Side-chain changes in a minibinder for a thioredoxin-like protein

The starting design is an 89-residue minibinder with three helices. It rests mainly by its third helix on the target, a thioredoxin-like fold domain-containing protein from a Gammaproteobacteria bacterium. None of these binders has been made or assayed; all structures and effects on binding are computed.

Target sequence: MKRLYKLLAPLSASLLLAISAAHAEVSVPVATDLQQDGKQALSRELPVLLTFTSMVCSYCELLEEDFLQPMLLGGEYRDKVIIRKLEVGYGSTVTDFSGQSIAASELSDRYRVFVTPTLLFVDGNGKELAERMVGINTPELFGGYLDNCIETALLRIRNPGAAAALHGCQLEHAANSDTIFRTAAP

Starting binder: SEEARALRAAAEALERLRVEAGLEEKLEQAERNLKRAIEANRENPGSPAYRARVRYAAWKLLIYRLIYDTIEFQIEVLLEEAEEEERRQ

The predicted pose of the binder on its target:
Amino acid sequence: MKRLYKLLAPLSASLLLAISAAHAEVSVPVATDLQQDGKQALSRELPVLLTFTSMVCSYCELLEEDFLQPMLLGGEYRDKVIIRKLEVGYGSTVTDFSGQSIAASELSDRYRVFVTPTLLFVDGNGKELAERMVGINTPELFGGYLDNCIETALLRIRNPGAAAALHGCQLEHAANSDTIFRTAAP
Amino acid sequence: SEEARALRAAAEALERLRVEAGLEEKLEQAERNLKRAIEANRENPGSPAYRARVRYAAWKLLIYRLIYDTIEFQIEVLLEEAEEEERRQ
């Protein structure tokens, strides 16, 4: 009886060590099967935010910690976007949107992704819906641009006839679409 | 006593775990991250990305504080039980 009480403290420590894994539970899901993700995107009418990362990439860590992980914790993005990352590295494989198992580096080549982090906003078939975001130059403005591109992609999925008039991310049309992270003039 | 020595060894293992896991540094980092997130949100009102960043930073601070405080509490309990066991001898 009393020995059970004396063991509760060590068991609580074990549970709290398992809670350090709760920190990992809000990790960005690695894409393993984009065909399945694509089917989910089509059925839910959501874009896929496909993030290309590498292991030695401090801006990838910034992106995940400051933006992607927070977006996964709350409910505000649950019905706006499916978030996945692709780790471009040795031995990494993924099932592409057509169901073929390929190297993650082959997928990055197909999309002409040469810089990490790069964010693509695609439909369930892998077709880009909004202007991609390449790198992080101004972290203070990055979140606003990210929100605009997600909303643009979502609008194009859910309003295809009316959305044909949209260009890049909505605000990027007025700021020259060849520079996604530069500070816009007033 | 064997029981008292086991309790002290468990406390030492917890202290070693706390140090080796860098929990003090992680707690300090979480505090700085929340401060920065709040500042970024203040500068970007109306952007849900920055609200999400504050919520996540606050959640991480809560988790690390809970882990740290619970480990410190358990070390204290184990050491107190070891002292009581030694008194019974």

Binder Y50 lies against target F67 and G143 and hydrogen bonds to the backbone of target E140 and G143. Binder A52 touches target P70, while binder Y56 covers target V26, Q69, P70 and L73. Salt bridges join binder R53 to target D66, binder R51 and R55 to target E76, and binder K60 to target E65. All substitutions below are in the binder, and each mutant is built from and compared with the best design so far.

With A52W/R53Y/Y56W/L78I, predicted affinity falls sharply. No reliable binding arrangement emerges, so only the old contacts offer clues. In the third helix, tryptophans replace the small alanine against target P70 and the tyrosine that hydrogen bonds to target Q69, while R53Y removes the charge facing target D66. Crowding and a lost salt bridge are plausible causes. Binder L78 only grazed the target.

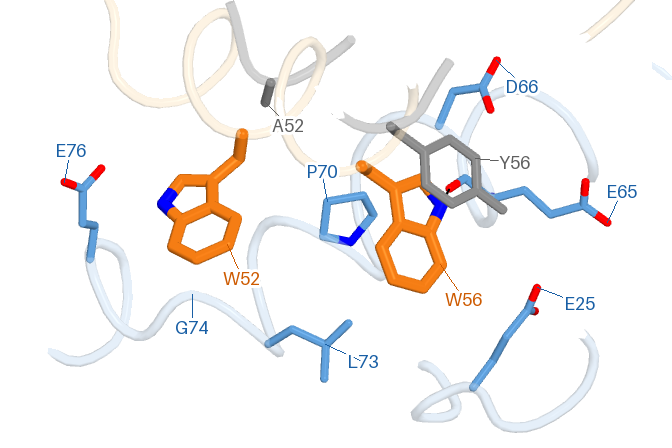
Y56W and A52W near target D66, P70 and L73, with old side chains in gray, new ones in orange and target residues in blue. The close-ups each come from a single predicted structure, whose polar contacts are dashed; the discussion ignores those that don't recur across predictions.

L14A/Y50D/R53E/I67A comes out far behind in the prediction. Again the binder cannot be placed with certainty. Y50D removes the ring lying on target F67 and G143, and R53E sets an acid opposite target D66, probably turning attraction into repulsion. Binder L14 and I67 had no lasting contact to lose.

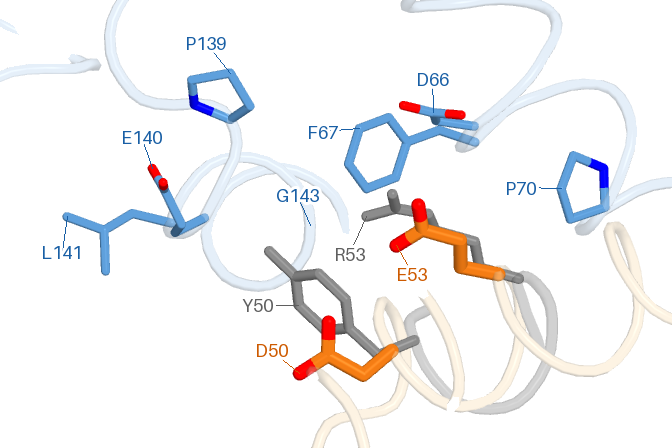
Y50D and R53E, laid onto the earlier design's position, with target D66, F67, E140 and G143.

A9E/P48A is predicted to be tolerated, with no real gain, and is not kept. Binder position 9, in the first helix, stays clear of the target. At the start of the third helix, alanine keeps the proline's contact with target Y77 but loses target D147, suggesting that the proline ring is dispensable.

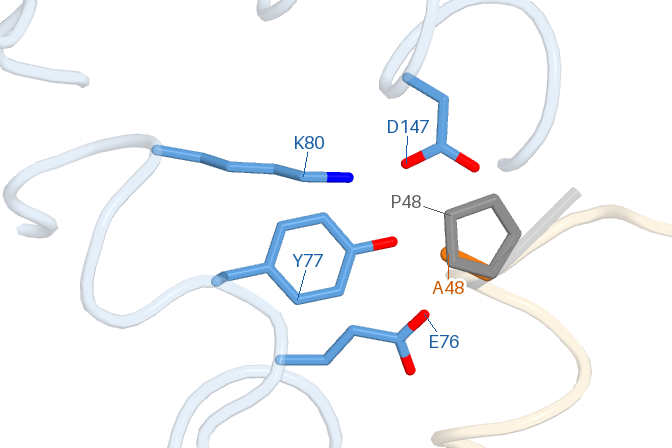
P48A with target E76, Y77 and D147.

E43K/R53Y/R55E/I63V is predicted to destabilize the complex greatly. Binder Y53 hydrogen bonds to target D66 but cannot pair charges with it, and binder E55 gives up the salt bridge to target E76. Binder K43 brushes target E140, V63 meets target A24, and R36 picks up target D66, but W59 leaves target L73. Losing arginines from an acidic surface is the likeliest cost.

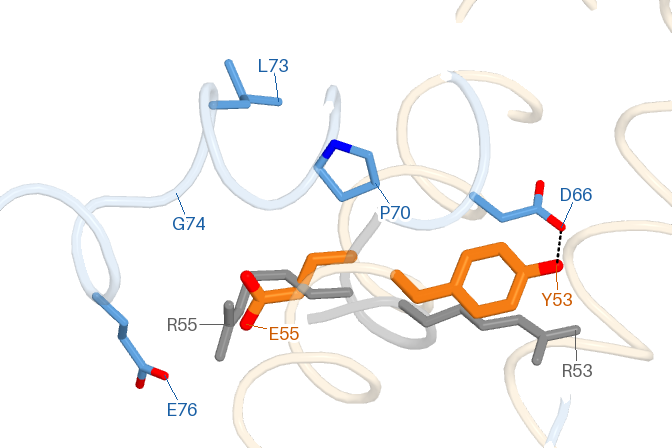
R53Y and R55E with target D66, P70 and E76.

For L14V/Y50E/R53A/Y56R, predicted affinity drops steeply. The model finds no dependable arrangement. Binder L14 made no lasting contact, but the other substitutions remove the salt bridge to target D66 and both tyrosine rings. Flexible, charged side chains are probably poor replacements for flat rings over target F67, P70 and L73.

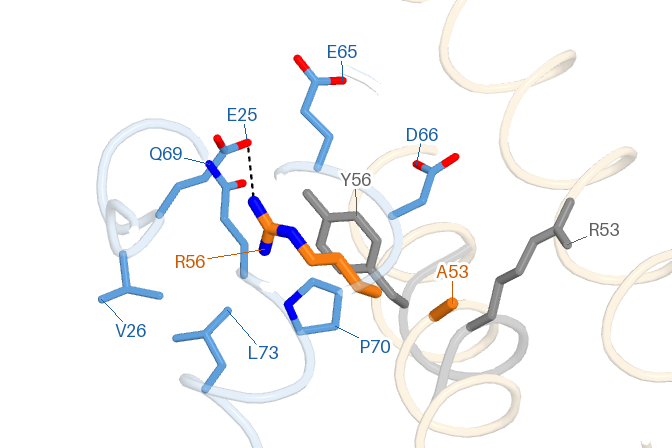
Y56R and R53A with target V26, D66, Q69, P70 and L73.

S47V/I63N/I67A/V77L comes out ahead in the prediction and becomes the best design so far. Neither isoleucine had held a contact, but binder N63 now sits against target A21 and A24, and binder A67 against target A18, A21 and A22. Binder L23 and K26, in the second helix, also reach target A22. Less bulk may let the target's alanine-rich N-terminal helix settle closer, though no substitution is tested alone. In the binder's loop, V47 loses the serine's hydrogen bond to target D147, while L77 stays off the target.

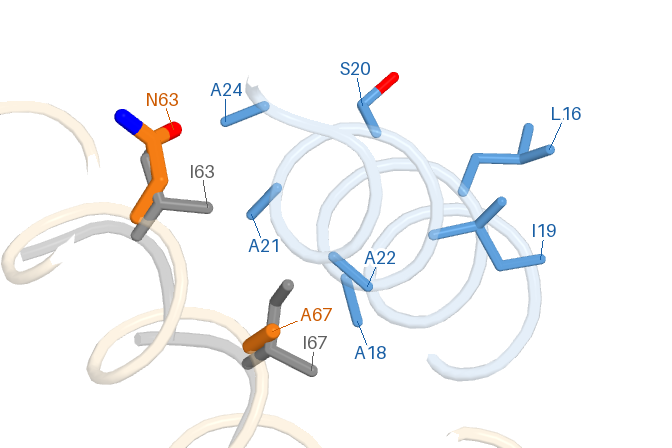
I67A and I63N with target A18, A21, A22 and A24.

Y64W/A67V leaves predicted affinity essentially unchanged and is set aside. Binder W64 touches target A22 as the tyrosine did, and binder V67 meets the same target alanines as before. Binder L23 and K26 lose target A22, while binder L77 gains target L7. There appears to be room for valine here, but no reward for it.

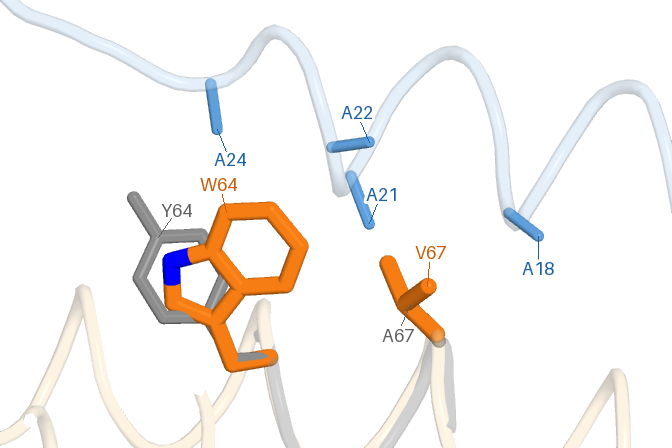
A67V and Y64W with target A18, A21, A22 and A24.

A52R/R53N is predicted to be severely damaging. Binder R52 trades the alanine's contact with target P70 for salt bridges to target E76 and D147 and a hydrogen bond to target Y77. Binder N53 still touches target D66, but without a charge, and binder P48 and A49 lose their contacts with target Y77. New salt bridges do not necessarily make up for the fit they disturb.

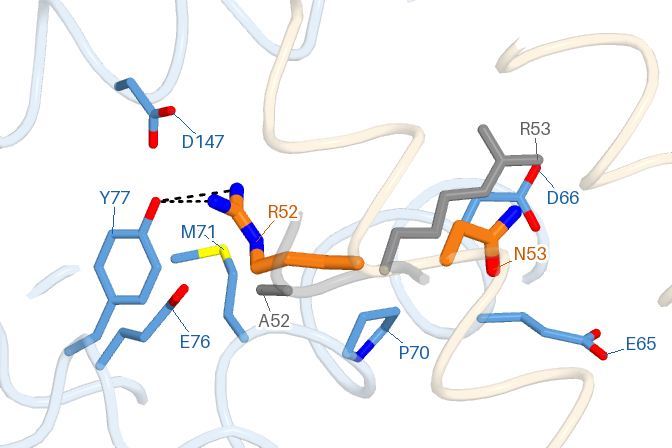
A52R and R53N with target D66, P70, E76, Y77 and D147.

K26H/P48L/Y64L/L66Y comes out level in the prediction and is not adopted. Binder L48 reaches target K80, Y66 spreads over target L17, A18 and A21, and L64 stays on target A22. Meanwhile, binder H26 loses the lysine's hydrogen bond to the backbone of target A22, and binder K60 loses its salt bridge. Gains and losses may cancel, or these contacts may matter little.

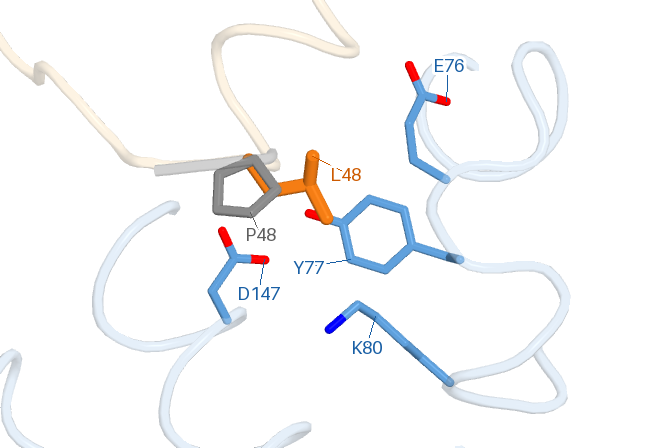
P48L with target E76, Y77, K80 and D147.

R53L/Y64E brings a large fall in predicted affinity. The binder's placement becomes uncertain. Leucine cannot form the salt bridge to target D66, and glutamate puts a charge where a ring lay on target A22. Since tryptophan and leucine were both accepted at binder position 64, it may prefer a nonpolar surface, but the lost arginine could explain the result by itself.

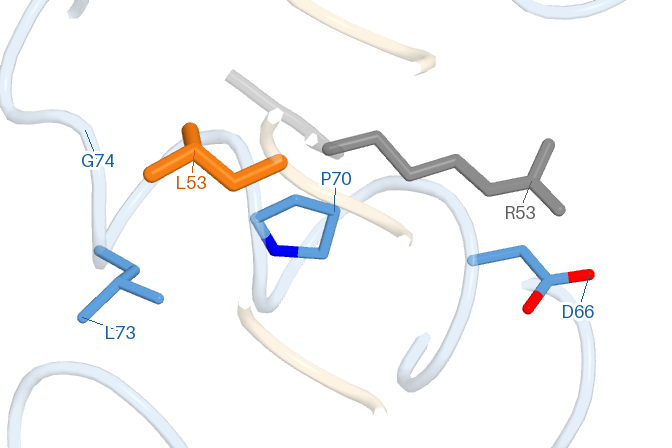
R53L with target D66, P70 and L73.

A49D/Y50F/A52V/R55V is predicted to be strongly destabilizing. No trustworthy complex is available to inspect. Aspartate and valine enlarge the alanines facing target G143 and P70, and the aspartate adds negative charge near target D147. Y50F keeps the ring but removes its hydrogen-bonding hydroxyl, and R55V removes a partner of target E76. Any of these could contribute.

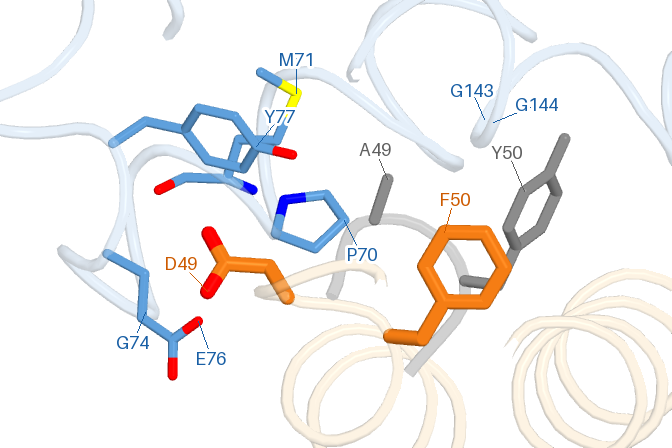
Y50F and A49D with target P70, Y77, G143 and G144.

E3Q/L7M is predicted to be neutral and is not carried forward. In the binder's first helix, Q3 still touches target M1, though without the glutamate's backbone hydrogen bond, and M7 replaces leucine against target L4. This edge of the interface seems to accept conservative changes.

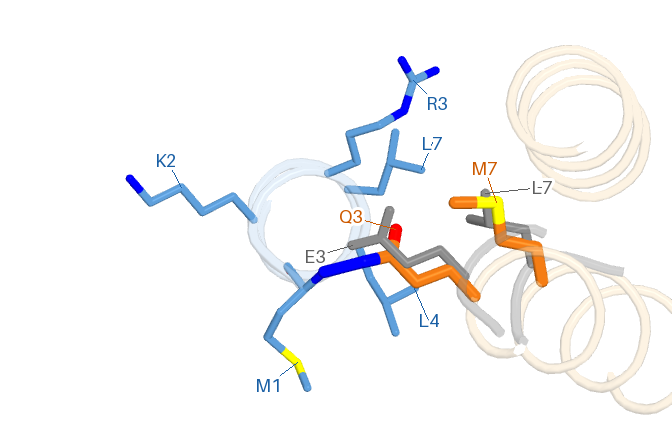
E3Q and L7M with target M1, R3 and L4.

A67S/Q74H is predicted to be advantageous and becomes the best design so far. Binder S67 keeps the alanine's contacts and adds a hydrogen bond to the backbone of target A18. Binder H74 gives up the glutamine's hydrogen bond to the backbone of target L11, but rests against target L11 and L15 and hydrogen bonds to target S14. Both seem to suit this largely nonpolar helix by combining a close fit with a satisfied polar group. Their separate contributions are unknown.

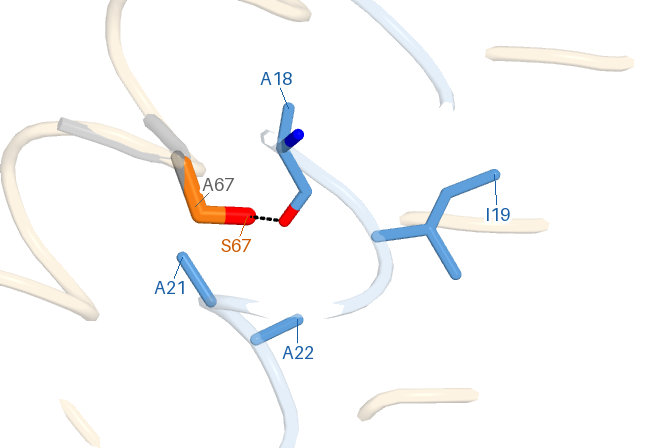
A67S with target A18, A21 and A22.

K26F/A49V lowers predicted affinity. Binder F26 loses the hydrogen bond to target A22, although a similar loss was tolerated with histidine. Binder V49 adds contacts with target F67 and M71, but its backbone no longer bonds to target D147, and binder N44 lets go of target E140. The larger side chain may be nudging this end of the helix out of place.

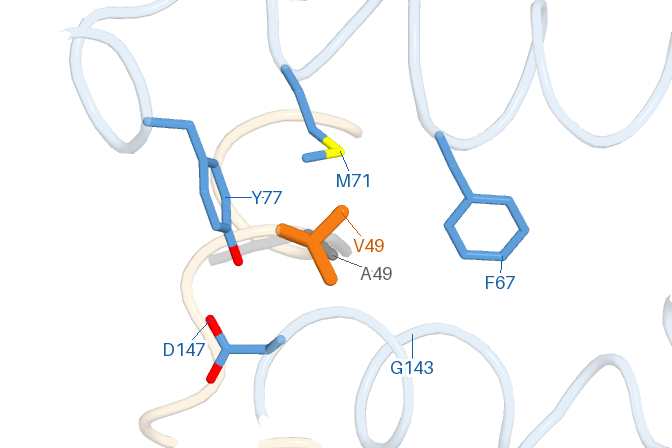
A49V with target F67, M71, Y77, G143 and D147.

N33Y/R53Y falls far behind in the prediction. Binder position 33, in the second helix, only skims target E65 before and after. Binder Y53 again offers target D66 a hydrogen bond in place of a salt bridge, the binder shifts on the target, and binder A49 loses its bond to target D147. With so little changing at position 33, the arginine's removal is the more likely cause.

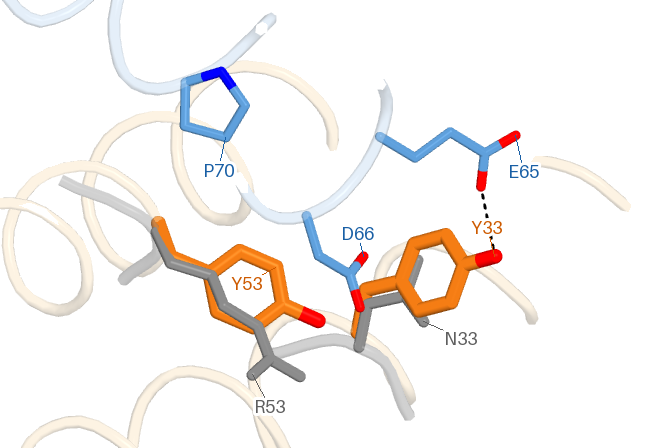
R53Y and N33Y with target E65, D66 and P70.

L23E/R53K is predicted to destabilize the complex. Binder K53 preserves the salt bridge to target D66, which may be why the drop is smaller than with other replacements there. Binder E23 largely loses the leucine's contact with target A22, and binder K26, Y56 and Y64 lose hydrogen bonds to the nearby target backbone. The cost could lie with the glutamate, the lysine or both.

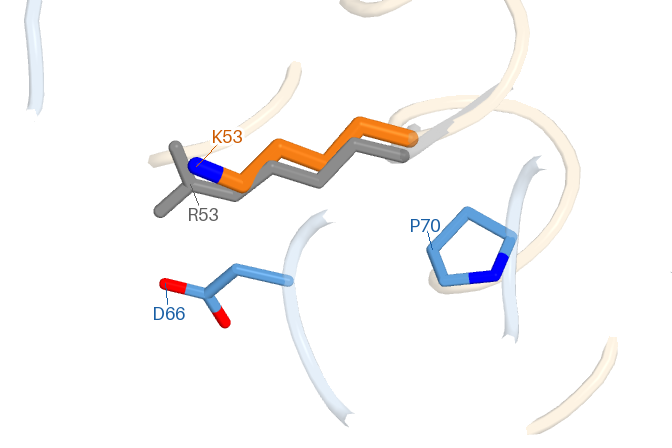
R53K with target D66 and P70.

With R55E/N63I/S67I/H74Q, predicted affinity falls. The last three substitutions restore starting residues, and the binder shifts. Binder I63 loses target A21, I67 loses target A18 and A22, and Q74 touches target P10 instead of L11, S14 and L15. This fits the idea that isoleucines hold the target helix away, but R55E also breaks a salt bridge to target E76 and may share the blame.

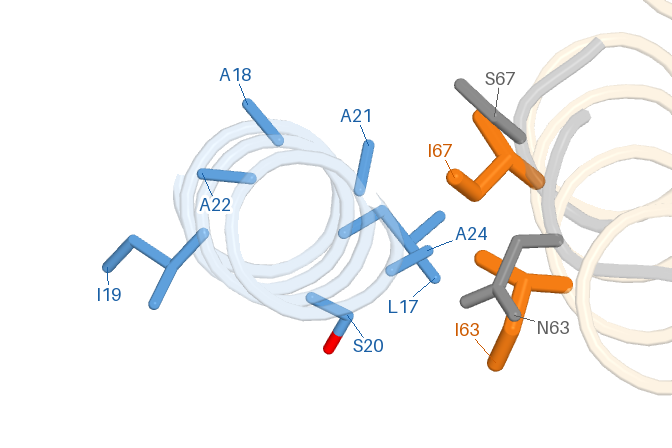
S67I and N63I with target L17, A18, A21, A22 and A24.

L17Y/A52G comes out behind in the prediction. Binder Y17, in the first helix, lies on target I19 as the leucine did, while binder G52 hardly reaches target P70. Glycine removes the methyl group that made this contact and generally makes helices less stable, so it is the likelier culprit.

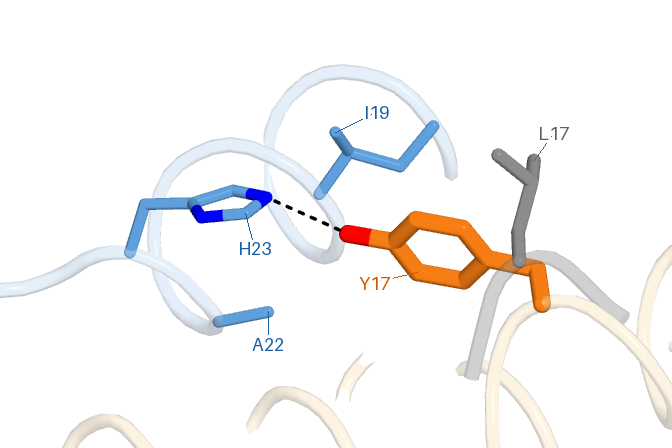
L17Y with target I19, A22 and H23.

The best design overall carries S47V/I63N/I67S/Q74H/V77L. It comes out far ahead of the starting design in the prediction, with a confidently modelled interface.

Final binder: SEEARALRAAAEALERLRVEAGLEEKLEQAERNLKRAIEANRENPGVPAYRARVRYAAWKLLNYRLSYDTIEFHIELLLEEAEEEERRQ

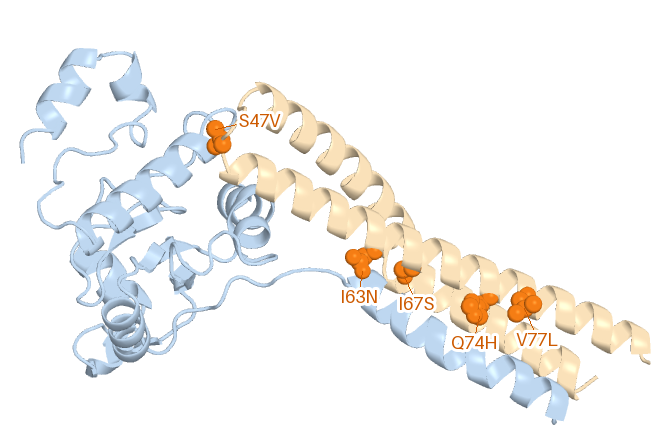
The final complex, with the target in pale blue, the binder in pale orange and side chains that differ from the start as orange spheres.

The predictions favor keeping the original core of the interface: binder tyrosines at 50 and 56 over target F67, G143 and P70, alanines at 49 and 52 where the chains seem to fit tightly, and arginines at 53 and 55 facing target D66 and E76. Position 53 has the most consistent evidence, since every mutant that changes it falls behind, although each also carries other substitutions.

They also favor a close fit along the target's N-terminal helix, with asparagine at binder position 63, a small residue such as serine at 67 and histidine at 74, supported by nonpolar contacts from the binder's other helices. Binder positions 3, 7 and 48 appear more forgiving. The changes to avoid, as modelled, are acids facing the target's acidic patch, loss of the tyrosine rings, extra bulk at 49 or 52, glycine at 52, and a return to isoleucines at 63 and 67.